# Redesigning a minibinder against an NAD(P)/FAD-dependent oxidoreductase

The target was an NAD(P)/FAD-dependent oxidoreductase from Bacilli.

Target sequence (possibly a single domain): MSGALCAYRFSKAGYRTLIVEQHEIGSGSSAANTGLMRYMSDKLLHECVKDFGVLEAYHFYKASKEGLQDIGEISKLLHPDVNFIQRDSLFYASKKKHRQTIIDEYNALKRYGFPAEYVTDEQLKTEYGINKYNALITHKDAEINPYIFVNELVKYAHTHYNLHCIEHCELTSYKAYDDIVECKLK

Starting binder: SREDARDIMEFLLHLLKNPSDDPEERREAADEAIQAAAEAQANYSHDPEAFSIFRRFFEEARRRRRRQ

Computed backbone of the complex, before any changes:
């Protein structure tokens, strides 16, 4: 998915762009992907703040949220089978000691202006049928068909921006010079 | 870049203008605004206009922290 998005962005900007794929477009990680997308990373925002500082943590999460929004806007240009759907994501505390982690993350997301909701232990049980501790909901996440998205994106960029794609072609080595990079293909 | 500076200014405004009803959250937002404004000053020391703006954010964040 990321390679196709980069190729789309470069070709749209007017660069002569080529995708090289060892197998078939969309056959790699995109074919194995569940199609669920969220702006929250595995490293929580409040942990990012602690480890990287306020500004770097904010930019990291903002870039993820903007990337997700950009995929949504791009999907409007593509075949409806891409099936971009805005979703909420639920992150619950499976152990009592993780309740405070949920609270800390909700508070950080709220302070930094990210769309999130706190779910109490009672609400999690009664509204979601999950007999665990508290939870965090992130809003404006998404779901897509990742295989269809990647293929439709490459097709769209080929038609509108002259993107070129070579399948069954492997990058075997490269050598960087001051002003060029030489690539070997098989 | 100039776009990055604008994004940081909007973020600082958000931290300073949208306080929670919870006093502890307001103090944390002010502390984080101080930290972010200090970082922004350092990152834009070569851009006098941006530096001046981030210094004003830093002073405003400290003023609000003292009021809490």
């Amino acid at each position: 998915m990321s390679g196709a998005l980069c190729a789309y962005r470069f070709s749209k900007a007017g660069y002569r762009t080529l995708i090289v794929e060892q197998h078939e477009i969309g056959s790699g990680s995109s074919a194995a992907n569940t199609g669920l997308m969220r702006y929250m990373s595995d490293k929580l925002l409040h942990e990012c703040v602690k480890d990287f500082g306020v500004l770097e943590a904010y930019h990291f999460y903002k870039a993820s949220k903007e990337g997700l929004q950009d995929i949504g806007e791009i999907s409007k240009l593509l075949h409806p089978d891409v099936n971009f759907i805005q979703r909420d994501s639920l992150f619950y505390a499976s152990k009592k000691k993780h309740r405070q982690t949920i609270i800390d993350e909700y508070n950080a997301l709220k302070r930094y202006g990210f769309p999130a909701e706190y779910v109490t232990d009672e609400q999690l049980k009664t509204e979601y049928g999950i007999n665990k501790y508290n939870a965090l909901i992130t809003h404006k996440d998404a779901e897509i068909n990742p295989y269809i998205f990647v293929n439709e994106l490459v097709k769209y960029a080929h038609t509108h921006y002259n993107l070129h794609c070579i399948e069954h072609c492997e990058l075997t080595s490269y050598k960087a010079y001051d002003d060029i990079v030489e690539c070997k293909l098989k | 870049s100039r776009e990055d500076a604008r994004d940081i200014m909007e973020f600082l405004l958000h931290l300073l203008k949208n306080p929670s009803d919870d006093p502890e959250e307001r103090r944390e937002a002010a502390d984080e605004a101080i930290q972010a404004a200090a970082e922004a000053q350092a990152n834009y020391s070569h851009d006098p206009e941006a530096f001046s703006i981030f210094r004003r954010f830093f002073e405003e964040a400290r003023r609000r922290r003292r009021r809490q």

All structures and binding outcomes were computed, and none were measured.

## 1. Asp7Glu

Per the model, Asp7Glu probably left recognition of the target intact. In the binder's first helix, Asp7 had formed a salt bridge with target Lys62. The longer glutamate lost it and sat near the like charge of target Glu66, while binder His14 lost a hydrogen bond to the backbone of target Gly113. Neither bond seemed essential. The starting design remained the template, the best design so far and the basis for the next variant.

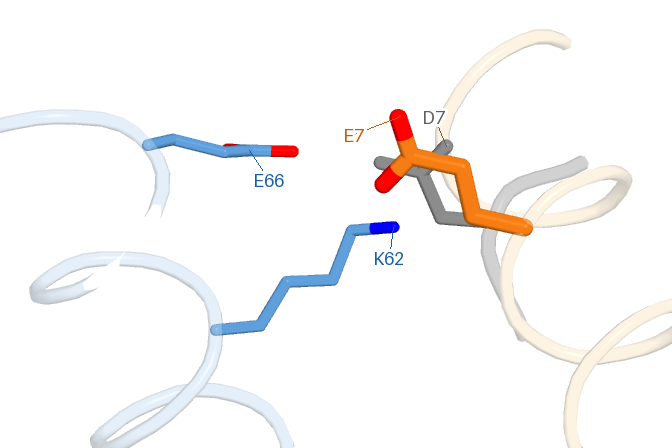
Asp7Glu, with the old side chain in gray, the new in orange, and target Lys62 and Glu66 in blue. Each close-up shows one of several predicted models, with close polar atoms joined by dashes; the text counts only contacts that most of the models share.

## 2. Ala29Asp

The Ala29Asp variant was predicted to associate far less readily than the template and was dropped. Ala29, in the binder's second helix, had only grazed target Arg111. Although aspartate could in principle pair with arginine, the variant could not be placed reliably. Another carboxylate among binder Glu25, Glu28 and Glu32 may have crowded an already acidic patch.

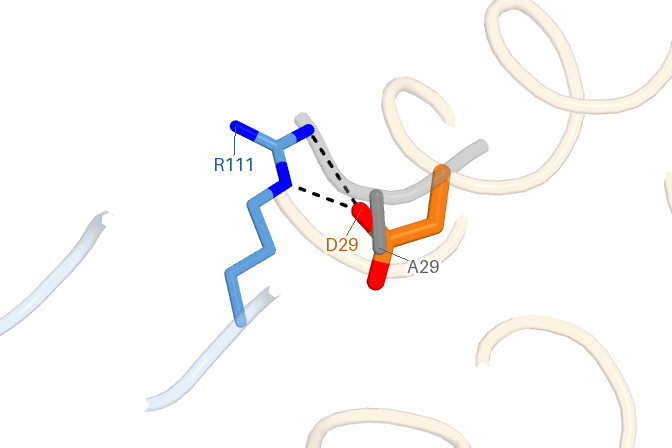
Ala29Asp beside target Arg111.

## 3. Leu16Ile

Once Leu16Ile was in the sequence, predicted affinity was higher, and this variant became the template. Neither side chain at this first-helix position made lasting contact with the target. Binder His14 also lost its packing against target Tyr112 and its hydrogen bond to target Gly113, so the contacts did not explain the gain.

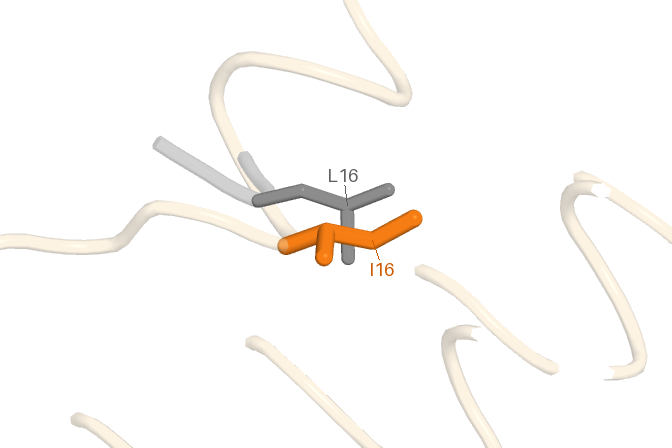
Leu16Ile, with no target residue near enough to draw.

## 4. Phe11Met

Carrying Phe11Met, the binder was expected to attach far less firmly. Phe11 had reached from the first helix into a hydrophobic patch of target Val54, Leu55, Tyr58 and Tyr112. With methionine, no convincing complex emerged, suggesting that a flexible nonpolar chain could not replace the broad aromatic ring. Phe11 stayed.

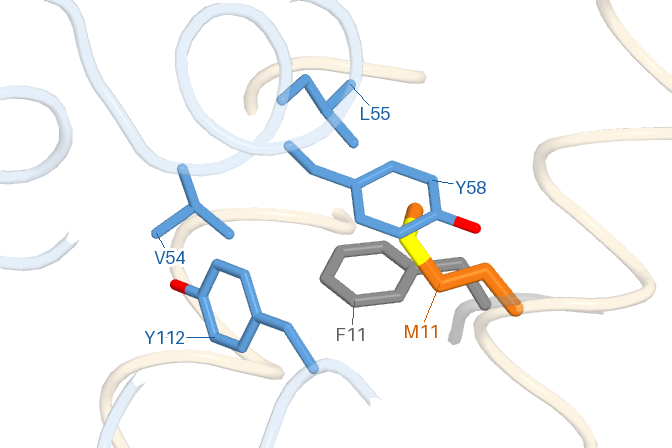
Phe11Met overlaid on the template's pose, with target Val54, Leu55, Tyr58 and Tyr112.

## 5. Ile8Thr, Leu15Trp and Ala36Ile

Our model estimated that Ile8Thr, Leu15Trp and Ala36Ile together greatly diminished binding, and none was kept. Binder Ile8 had rested against target Leu55 and His59, Leu15 against target Tyr112, and Ala36 against target Val54 and Leu55. The variant's position on the target was uncertain. Added polarity at position 8 or bulk at 15 or 36 might have spoiled the fit, but the effects could not be separated.

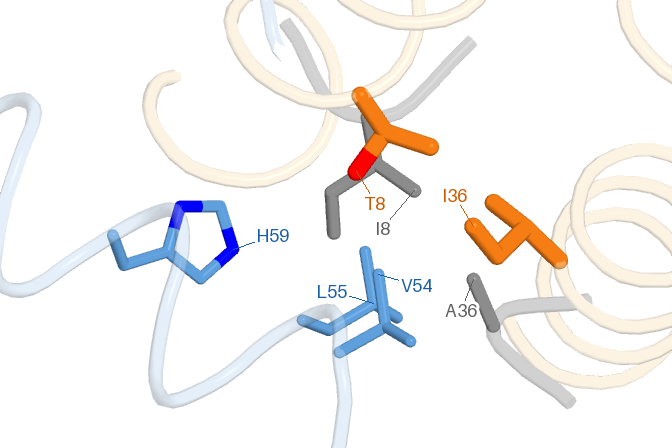
Ala36Ile and Ile8Thr with target Val54, Leu55 and His59.

## 6. Asp7Glu, Phe11Val and Asn43Thr

With Asp7Glu, Phe11Val and Asn43Thr, the modelled interaction was strongly disfavoured, and the template stood. Binder Asp7 had paired with target Lys62, Phe11 had covered the hydrophobic patch, and Asn43 had brushed target Leu55. No dependable binding mode remained. Since Asp7Glu had been tolerated earlier and Phe11Met had not, loss of the ring was the main suspect, although it was not isolated here.

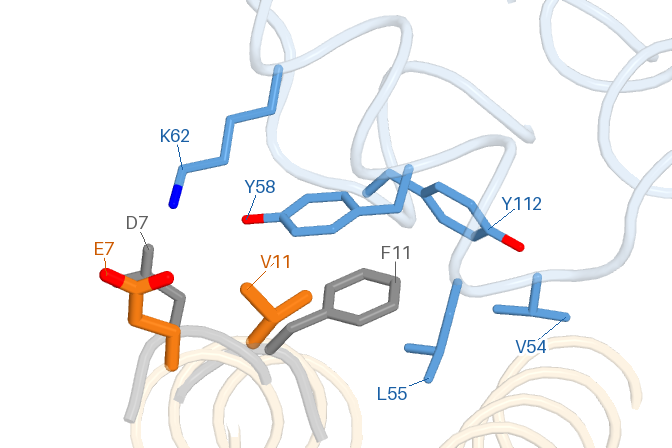
Phe11Val and Asp7Glu overlaid on the template's pose, with target Val54, Leu55, Tyr58, Lys62 and Tyr112.

## 7. Glu28Gln

Per the model, Glu28Gln probably enhanced recognition of the target, and it joined the template. Both side chains lay against target Arg111 from the second helix. The glutamate had formed no salt bridge there, so a neutral amide of similar shape may have preserved the packing while easing repulsion from binder Glu25 and Glu32.

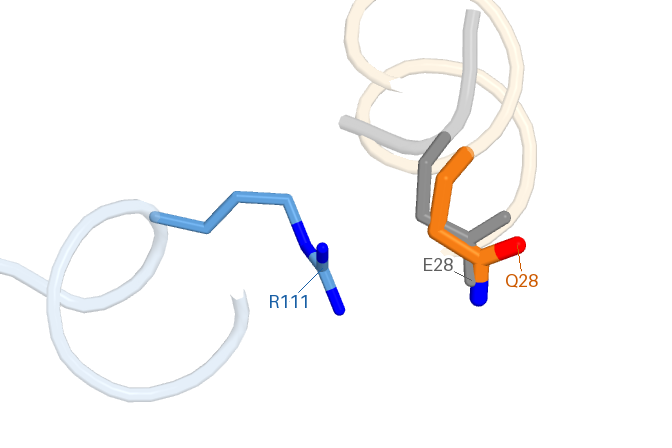
Glu28Gln beside target Arg111.

## 8. Glu25Trp

The Glu25Trp variant was predicted to associate much less readily than the template and was discarded. Binder Glu25 had packed against and hydrogen-bonded to target Asn107, and formed a salt bridge with target Arg111. The tryptophan variant could not be positioned with confidence, plausibly because a bulky, uncharged ring suited this polar site poorly.

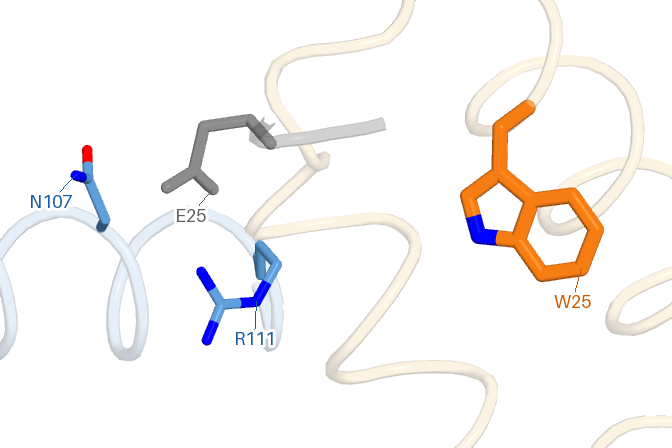
Glu25Trp overlaid on the template's pose, with target Asn107 and Arg111.

## 9. Asp7Arg

Once Asp7Arg was in place, computed affinity was lower, so Asp7 was retained. The change traded a salt bridge with target Lys62 for one with target Glu66. Because glutamate had lost the Lys62 bridge without evident cost, the penalty perhaps came from bringing a positive charge near that lysine.

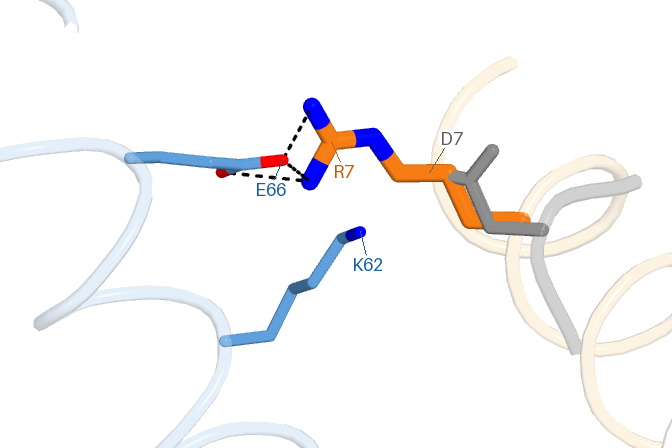
Asp7Arg with target Lys62 and Glu66.

## 10. Phe11Arg

Carrying Phe11Arg, the binder was predicted to attach much less firmly, and the change was rejected. Where phenylalanine had nestled among target Val54, Leu55, Tyr58 and Tyr112, arginine yielded no trustworthy arrangement. Burying a charge is costly and, as with methionine and valine, the missing ring probably mattered.

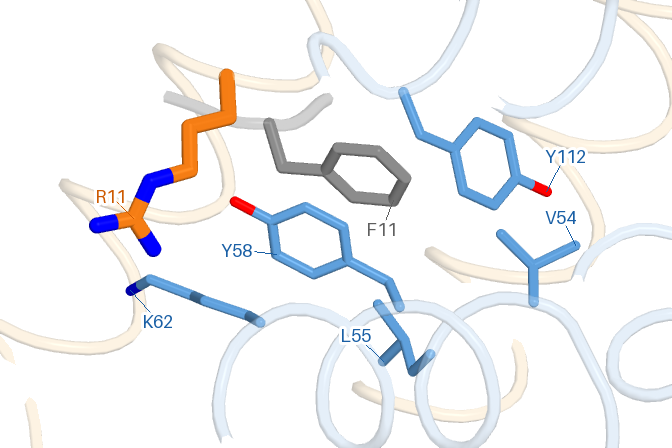
Phe11Arg overlaid on the template's pose, with target Val54, Leu55, Tyr58, Lys62 and Tyr112.

## 11. Leu15Lys, Ala36Met and Glu39Leu

Our model estimated that Leu15Lys, Ala36Met and Glu39Leu sharply diminished binding, leaving the template unchanged. Binder Leu15 had contacted target Tyr112, and Ala36 target Val54 and Leu55, whose backbone had also hydrogen-bonded to binder Glu39. The variant gave no reliable complex. Lysine added charge at a nonpolar contact, methionine added bulk, and a leucine side chain could not accept hydrogen bonds. Any of these might have been responsible.

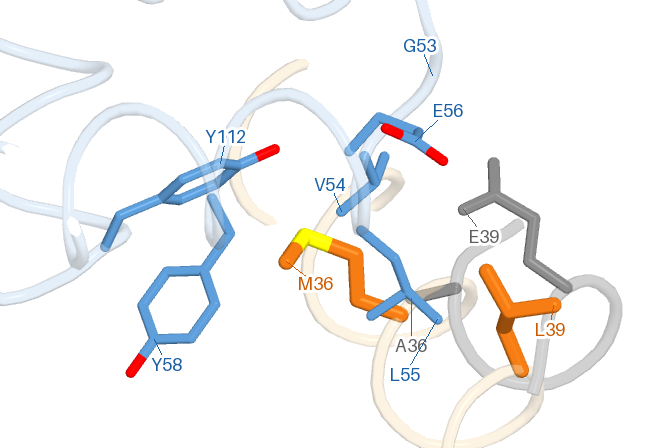
Glu39Leu and Ala36Met overlaid on the template's pose, with target Gly53, Val54, Leu55, Glu56, Tyr58 and Tyr112.

## 12. Asn43Tyr

With Asn43Tyr, the computed interaction was heavily disfavoured, and the variant was set aside. Asn43, late in the binder's second helix, had made only glancing contact with target Leu55. Tyrosine left the binder's placement unresolved, perhaps because its rigid ring could not be accommodated there.

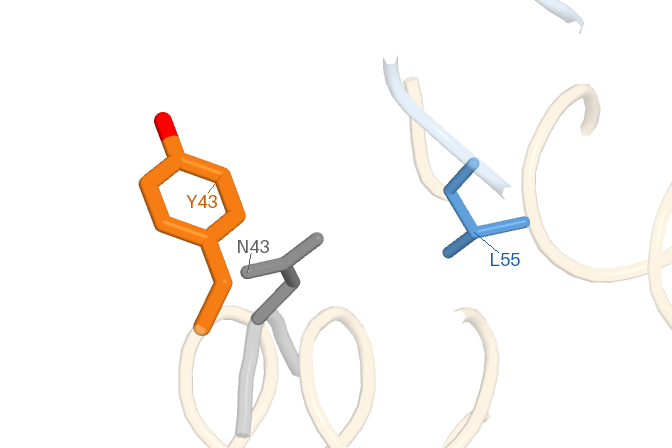
Asn43Tyr overlaid on the template's pose, with target Leu55.

## 13. Ala40Leu

Per the model, Ala40Leu probably impaired recognition severely, so alanine was kept. This second-helix residue had scarcely reached target Leu55, yet leucine gave no credible bound structure. The light contact may have concealed a space too tight for a larger, branched side chain.

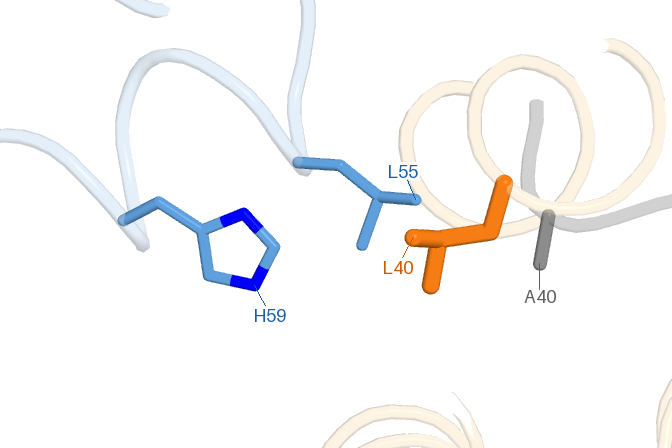
Ala40Leu overlaid on the template's pose, with target Leu55 and His59.

## 14. Asn43Arg

The Asn43Arg variant was predicted to associate more readily than the template and replaced it. Where asparagine had skimmed target Leu55, arginine packed against it and formed a salt bridge with target Glu56. Binder Ala29 also gained packing against target Arg111, as did binder Glu39 against target Val54. Unlike tyrosine, arginine could presumably bend along the leucine to reach an opposite charge.

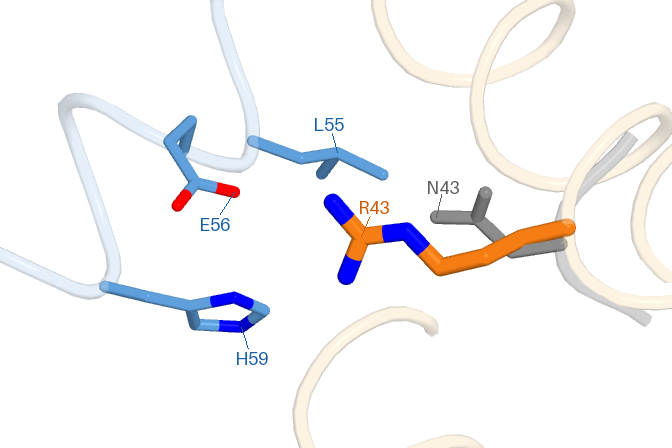
Asn43Arg with target Leu55, Glu56 and His59.

## 15. Ile8Phe, Ala29Tyr and Glu32Tyr

Once Ile8Phe, Ala29Tyr and Glu32Tyr were introduced, expected affinity was far lower, and all were dropped. Binder Ile8 had lain against target Leu55 and His59, and Ala29 against target Arg111. Binder Glu32 had formed a salt bridge with that arginine, packed against target Val54 and Tyr112, and hydrogen-bonded to the latter. No well-defined complex emerged. Aromatic crowding or the lost carboxylate could have been the cause.

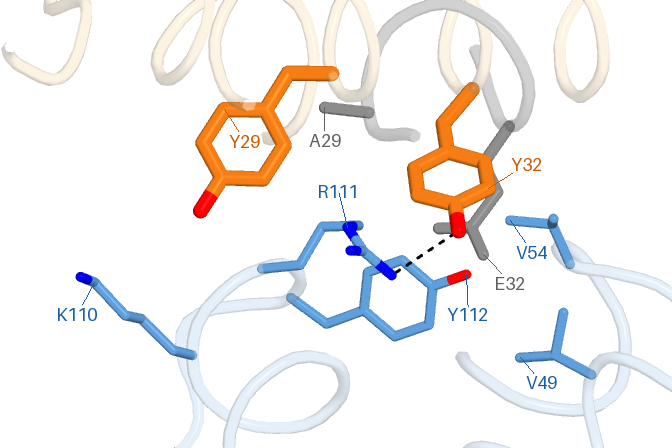
Glu32Tyr and Ala29Tyr with target Val49, Val54, Lys110, Arg111 and Tyr112.

## 16. Asp4Glu, Glu32Asp and Phe58Arg

Carrying Asp4Glu, Glu32Asp and Phe58Arg, the binder was modelled to attach more firmly, and all were kept. Binder Glu4 just reached target His59, whereas Asp4 had made no consistent contact. Binder Asp32 preserved the glutamate's interactions with target Val54, Arg111 and Tyr112. Position 58, in the binder's third helix, had no stable target contact before or after. The contacts did not clearly explain the gain, and no single change could be credited.

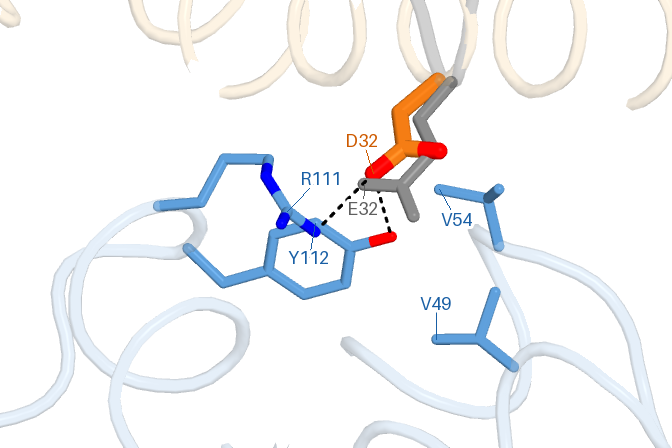
Glu32Asp with target Val49, Val54, Arg111 and Tyr112.

## The resulting design

Variant 16 was the best overall, combining Asp4Glu, Leu16Ile, Glu28Gln, Glu32Asp, Asn43Arg and Phe58Arg. It was predicted to bind far better than the starting design, with a confidently modelled interface.

Final binder: SREEARDIMEFLLHLIKNPSDDPEERRQAADDAIQAAAEAQARYSHDPEAFSIFRRFREEARRRRRRQ

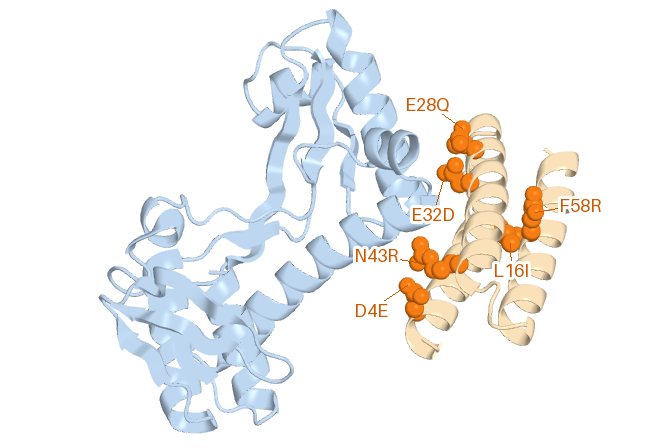
The whole final complex, with the target pale blue, the binder pale orange, and side chains that differ from the start as orange spheres.

The predictions favoured a hydrophobic centre, with binder Phe11 against target Val54, Leu55, Tyr58 and Tyr112, flanked by binder Ile8, Leu15 and Ala36. Around target Arg111, they favoured acidic side chains at binder positions 25 and 32, a neutral amide at 28 and a small residue at 29. Further along that helix, binder Glu39 hydrogen-bonded to the target backbone, and a flexible, positive arginine at 43 paired with target Glu56. Binder position 7 accepted either acid.

The binder changes to avoid, by these predictions, were removing the ring at 11, placing arginine at 7 or aspartate at 29, enlarging Ala40, and introducing bulky aromatics at 25 or 43. Preferences at 8, 15, 32, 36 and 39 were less certain, because those positions changed only in combination with others.